Client: The target is an endopeptidase from Actinomycetes.

Target sequence: MESSGPAVLELQQRLSGLGYWLGEIDGHYGQLTRQAVMAFQKAEGLDRDGVAGPKTREQIPTATRPTPRSAEDDHIEVDLERQLLLVVRDGEVQWAFNTSTGNDEAYDRPSGGTGVARTPRGEYEIERQINGVREAELGTLYRPKYFHGGIAVHGSGSIPSEPASHGCVRVTNAAMDLLWASDVAPVGTGVIVY

Starting binder sequence: MDDDLSEDEEELLEQFEKFLEYIEEQAKTNERLGQIYKLLRDAVEEFTGRELVKLYEEIQNITDDDELFDAVQDYVPDGV

A model of the two together, with the target as the first chain:
Amino acid sequence: MESSGPAVLELQQRLSGLGYWLGEIDGHYGQLTRQAVMAFQKAEGLDRDGVAGPKTREQIPTATRPTPRSAEDDHIEVDLERQLLLVVRDGEVQWAFNTSTGNDEAYDRPSGGTGVARTPRGEYEIERQINGVREAELGTLYRPKYFHGGIAVHGSGSIPSEPASHGCVRVTNAAMDLLWASDVAPVGTGVIVY
Amino acid sequence: MDDDLSEDEEELLEQFEKFLEYIEEQAKTNERLGQIYKLLRDAVEEFTGRELVKLYEEIQNITDDDELFDAVQDYVPDGV
Repeated sequence: MESSGPAVLELQQRLSGLGYWLGEIDGHYGQLTRQAVMAFQKAEGLDRDGVAGPKTREQIPTATRPTPRSAEDDHIEVDLERQLLLVVRDGEVQWAFNTSTGNDEAYDRPSGGTGVARTPRGEYEIERQINGVREAELGTLYRPKYFHGGIAVHGSGSIPSEPASHGCVRVTNAAMDLLWASDVAPVGTGVIVY
Repeated sequence: MDDDLSEDEEELLEQFEKFLEYIEEQAKTNERLGQIYKLLRDAVEEFTGRELVKLYEEIQNITDDDELFDAVQDYVPDGV
């Protein structure tokens, strides 16, 4: 697929219509379009390369909007197996994002001791947030929204297809800006990790 | 420190301080509790009183050392 043009515009329109957020529908295959393609591939069980190849393009016409685990209220879902973050509004997935969570591996802490890169399953709420860049022992968090202890949804420059964090739920900085601006994740918002 | 804490929450923080003293003493002869103590000390330095109340409410009745470790390690600051 070319890096810009009508085919990219159609791809963006179709993915956005299925809930895969990609910023502007502008006909340019940029970083956010790559992220949305990867999220689609994860949801559909395809190879997660972020490239809209023939198998990915063939799947789009038959795909449906992701189904939320719960339709009871407005909340956020983190699907650990598929590595997706879902924003649920009015019983439907409004947005689906590529994410990277903890990889369950032990790691050495710069301050001494060890940790385990665990993103724990459970039902939580957003309990605090920082509207800025947080520099911490294990790295940098962009506009984090914490839902359990030291575990937050936050913006990051690195959102690979596989779990790669020390426990937090990474999304792109642009996706995090959307969550803040759209007010879909204020303090008190449910977060279901499964 | 946190002027919004209730009397009940202040009592929980006092209980948490006593729990920390207990874990510190046990850590002298228990490596797993030593790991847990390090995590709890780091949490005390990073989190507010209300957050520490929540942590203690979650762990106060955990008796298994491995279960306690798993619960406390969720409070490692900023698991980027």

Consultant: Every structure and outcome here is a computed prediction, with no laboratory measurement behind it.

Client: What do the binder mutations E17Y and V80M do?

Consultant: E17, in helix 1, has no lasting target contact. V80 ends the binder's tail, resting against target L138, G139 and L141 while its backbone bonds to H166 and R170. This variant is predicted to be highly advantageous, and both mutations stay. Y17 makes no lasting contact either, and M80 keeps the packing but loses the H166 bonds. The binder shifts, and its Y75 gains a backbone bond to target G150. That repositioning may help, but neither mutation can take sole credit.

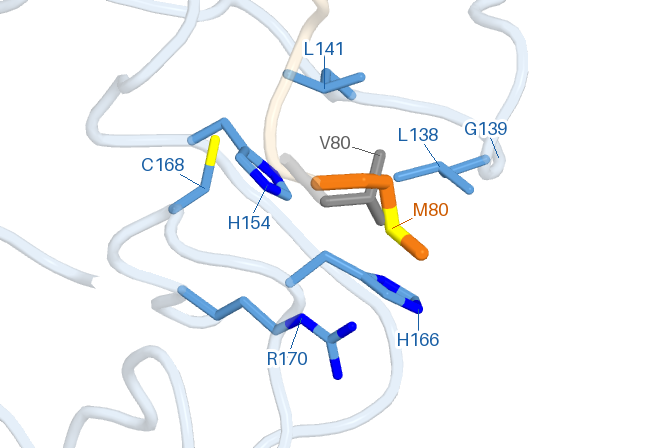
V80M beside target L138, G139 and L141, with the old side chain gray, the new one orange and target residues blue. The close-ups each come from a single predicted structure, whose polar contacts are dashed; the text goes by what most predictions agree on, which may be fewer bonds.

Client: What about E46I, E51D and G79M?

Consultant: E46 in helix 2 and E51 in helix 3 form salt bridges with target R134 and R128, respectively. The tail's G79 makes backbone hydrogen bonds to target G150 and H166. The combination is predicted to be severely damaging, leaving no reliable binding arrangement. Methionine may crowd a space suited to glycine, while the other mutations remove or shorten acidic side chains.

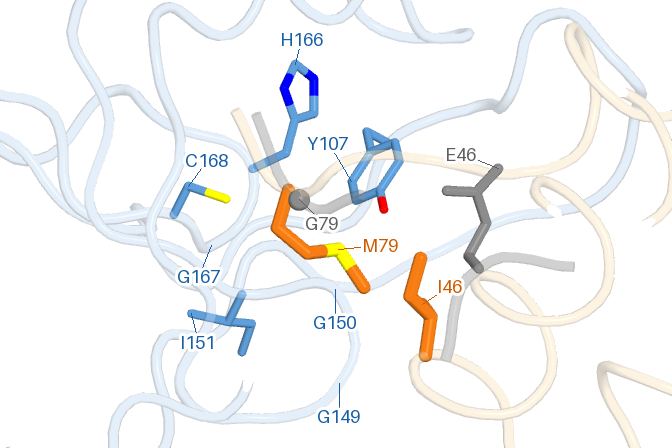
G79M and E46I, shown with target G150, H166 and G167.

Client: And D42R with D70N?

Consultant: Neither D42 in helix 2 nor D70 in helix 4 consistently touches the target in the best design so far. Changing both is predicted to be very damaging. The binder cannot be placed with confidence, and the old contacts do not explain why.

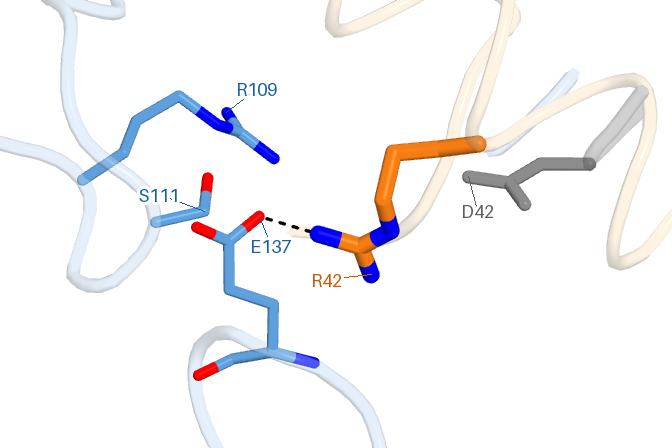
D42R with target R109, S111 and E137.

Client: How do Y75R and G79Y fare?

Consultant: Y75, in helix 4, lies against target H148 and G149, and both it and G79 bond to the backbone of target G150. The pair is predicted to be strongly damaging, with no dependable pose. Bulk at position 79 is again a suspect, though losing the aromatic ring at 75 could also matter.

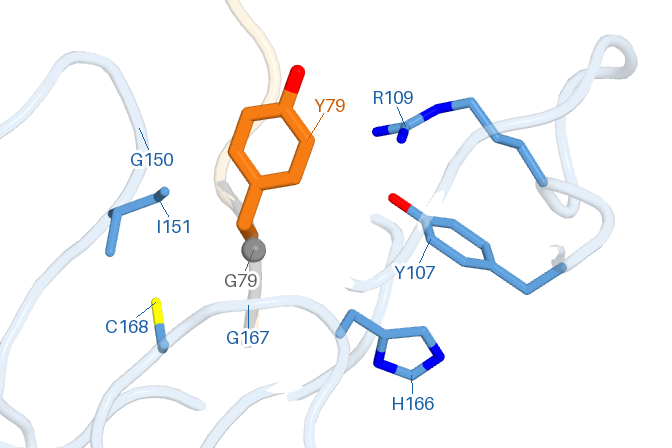
G79Y with target G150, H166 and C168.

Client: What happens with E46V and M80E?

Consultant: E46 pairs with target R134, and M80 sits on the hydrophobic patch around target L138 and L141. This variant is predicted to be severely damaging, and its placement is uncertain. Plausibly, it both sacrifices a salt bridge and pushes a charge against nonpolar side chains.

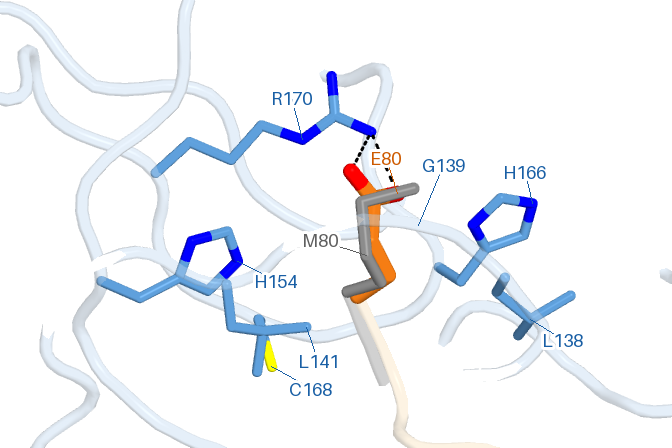
M80E with target L138, L141 and R170.

Client: What about D3R with D70N?

Consultant: D3, in the binder's opening loop, has no regular target partner, and neither does D70. The result is predicted to be advantageous, making this the best design so far. R3 forms salt bridges with target E125 and E127, as does the binder's R50, while N70 stays unengaged. Positive charge meeting this acidic patch is a likely reason, although D3R is not tested alone.

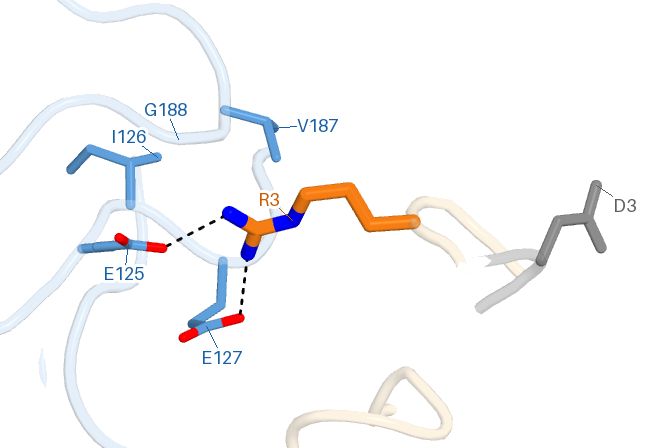
D3R near target E125 and E127, with the old binder laid onto the new pose.

Client: From that design, what do E10R and M80V do?

Consultant: E10, in helix 1, makes no persistent contact. M80 now touches target L138, G139, L141 and R170, and bonds to the H166 backbone. The pair is predicted to be highly damaging, and no trustworthy pose emerges. The shorter valine might lose packing, but the charge reversal could also contribute.

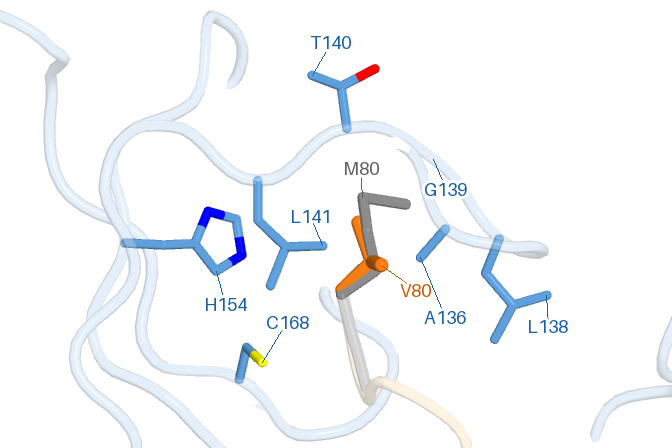
M80V with target L138, G139 and L141.

Client: Suppose M80V comes with Q73E instead?

Consultant: Q73, in helix 4, only grazes target R109 and G112 through T114, while M80 covers the leucine patch. This too is predicted to be very damaging. With no credible pose, there are no new contacts to interpret.

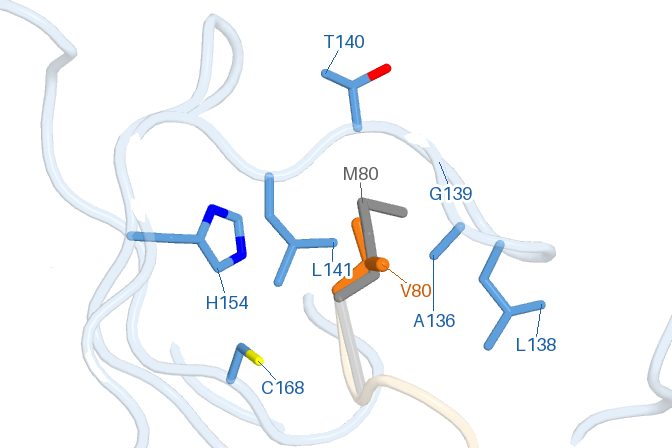
M80V with target A136, L138 and L141.

Client: And M80V with N61D?

Consultant: N61 is a loop residue without a steady partner, and M80 has the same packing as before. Again the variant is predicted to be severely damaging, with its placement unresolved. The shared M80V looks unfavorable in this background, though it always has a companion mutation.

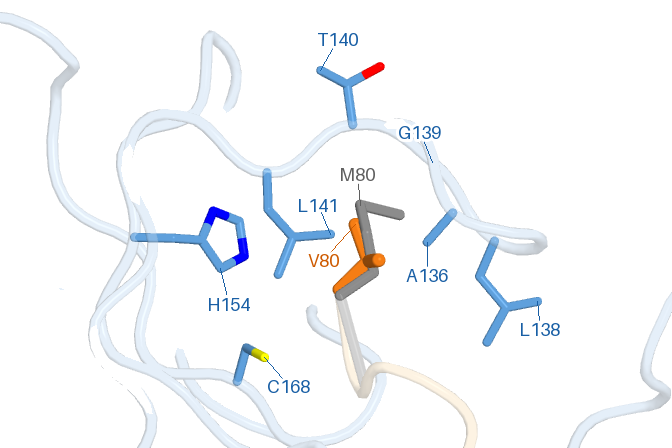
M80V with target L138, T140 and L141.

Client: How about E51P, Q73M and D74M?

Consultant: E51 lies against target E127 and forms a salt bridge with R128. In helix 4, Q73 brushes the target around R109, and D74 skims V116. Together the mutations are predicted to be strongly damaging, giving no reliable arrangement. Proline removes the bridging charge and may distort helix 3, but the methionines cannot be excluded as causes.

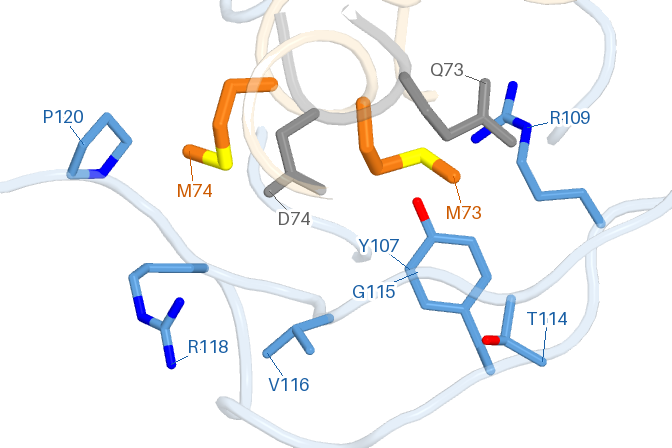
Q73M and D74M with target R109, T114 and V116.

Client: What do E51V and D78T do?

Consultant: E51 pairs with target R128. The tail's D78 forms a salt bridge with target R134, hydrogen bonds to Y146 and touches A136. Replacing both is predicted to be highly damaging. V51 hardly reaches R128, and T78 lies against target H166 instead. The binder shifts, and its R3 loses the acidic patch. The two carboxylates probably help hold the overall orientation.

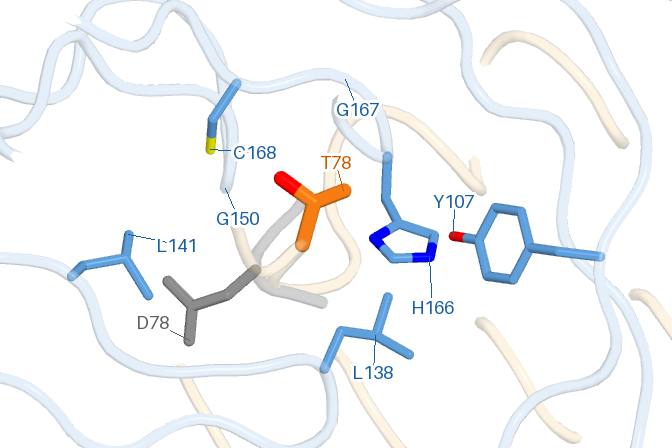
D78T with target L141, G150 and H166.

Client: What about F47M, P77I and M80V?

Consultant: F47, in the loop after helix 2, contacts target R128 and G149. In the tail, P77 leans on target R109 and M80 on the leucine patch. This variant is predicted to be advantageous, and all three mutations carry forward. M47 keeps the same partners, I77 adds target L138, and V80 holds the patch with backbone bonds to H166 and R170. Binder Q73 and D74 gain a hydrogen bond and a salt bridge, respectively, to target R109. Extra packing from I77 may compensate for the smaller valine, which would fit the earlier M80V results, but no mutation is isolated.

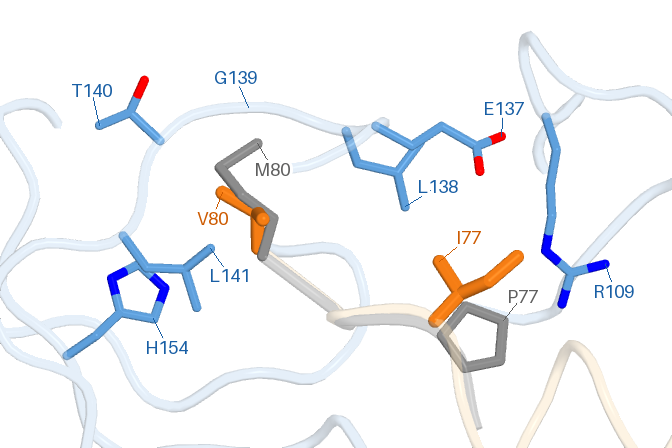
M80V and P77I with target R109, L138 and L141.

Client: And E46D, I77H and D78T on that background?

Consultant: E46 and D78 both pair with target R134, D78 also bonds to Y146, and I77 spans R109 and L138. The set is predicted to be very damaging. D46 keeps its salt bridge, but H77 loses L138 while hydrogen bonding to R109, and T78 loses R134 and Y146. Both variants containing D78T fare poorly, suggesting that this aspartate matters.

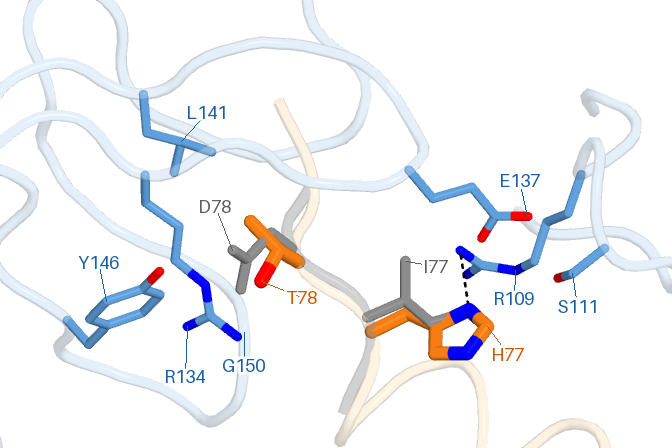
D78T and I77H with target R109, R134 and Y146.

Client: What happens with D42R and K54T?

Consultant: D42 has no stable contact, and K54, in helix 3, only just reaches target E127. The pair is predicted to be tolerated, with essentially no change, and is not kept. T54 grazes target H148. R42 forms a salt bridge with target E137 but approaches the positive R134, so attraction and repulsion may cancel. Binder Q73 also loses its bond to R109.

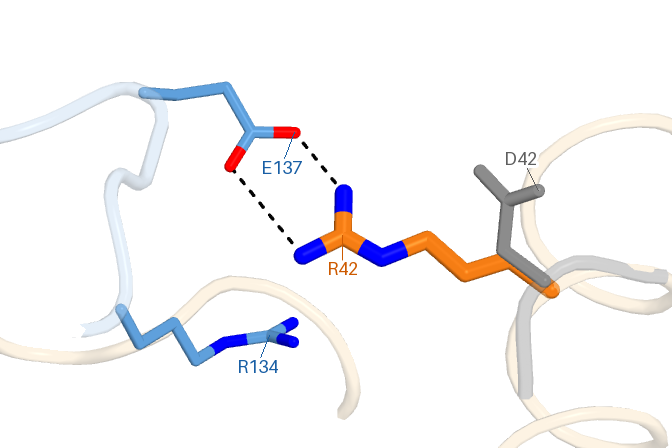
D42R with target R134 and E137.

Client: And D42R with D8E?

Consultant: Like D42, D8 in helix 1 lacks a regular partner. This variant is also predicted to be tolerated, leaving the best design so far unchanged. E8 stays unengaged, R42 meets the same mixed charges, and the Q73 bond is lost again. The earlier damage from D42R with D70N therefore seems to depend on context.

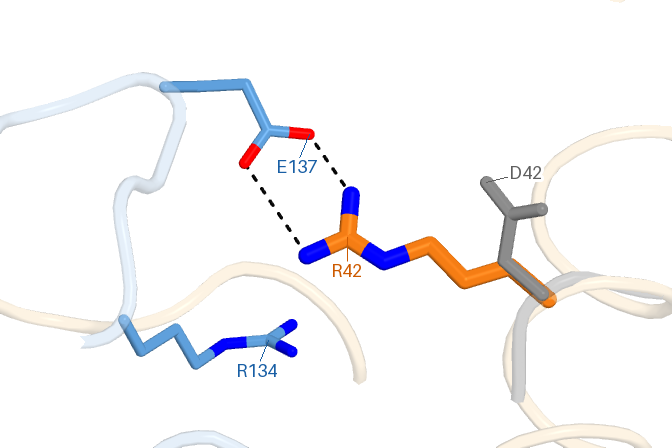
D42R beside target R134 and E137.

Client: Which design comes out best overall?

Consultant: It carries D3R, E17Y, F47M, D70N and P77I, with position 80 back to valine. It is predicted to be far better than the start, with a confidently modelled interface.

Final sequence: MDRDLSEDEEELLEQFYKFLEYIEEQAKTNERLGQIYKLLRDAVEEMTGRELVKLYEEIQNITDDDELFNAVQDYVIDGV

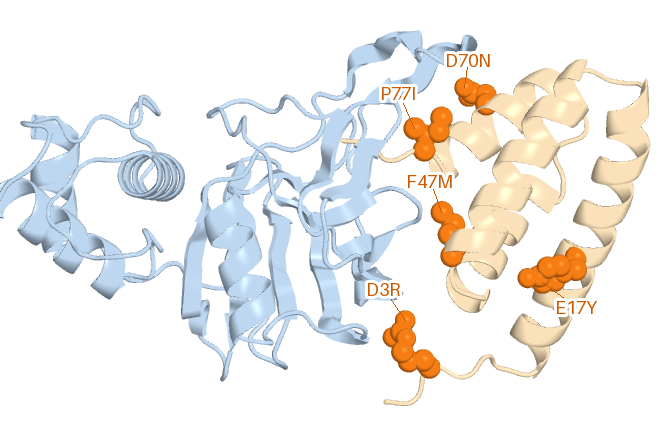
The final complex, with the target pale blue, the binder pale orange and side chains that differ from the start as orange spheres.

Client: What does this target want from a binder?

Consultant: The predictions favor a closely fitted tail. That means hydrophobic side chains at binder positions 77 and 80 for the target's L138 and L141 patch, aspartate at 78 for R134 and Y146, and glycine at 79 for backbone bonds to G150 and H166 through C168. Whether methionine or valine suits position 80 appears to depend on the surrounding sequence.

Elsewhere they favor complementary charges: binder R3 and R50 facing target E125 and E127, and binder E46, E51 and D74 facing target R134, R128 and R109, respectively. Binder Q73 adds hydrogen bonds, while M47 and Y75 supply packing around target G149.

They argue against bulk at 79, negative charge at 80, proline in helix 3, and removing the acids at 46, 51 or 78, though each warning is inferred from mutations made in combination.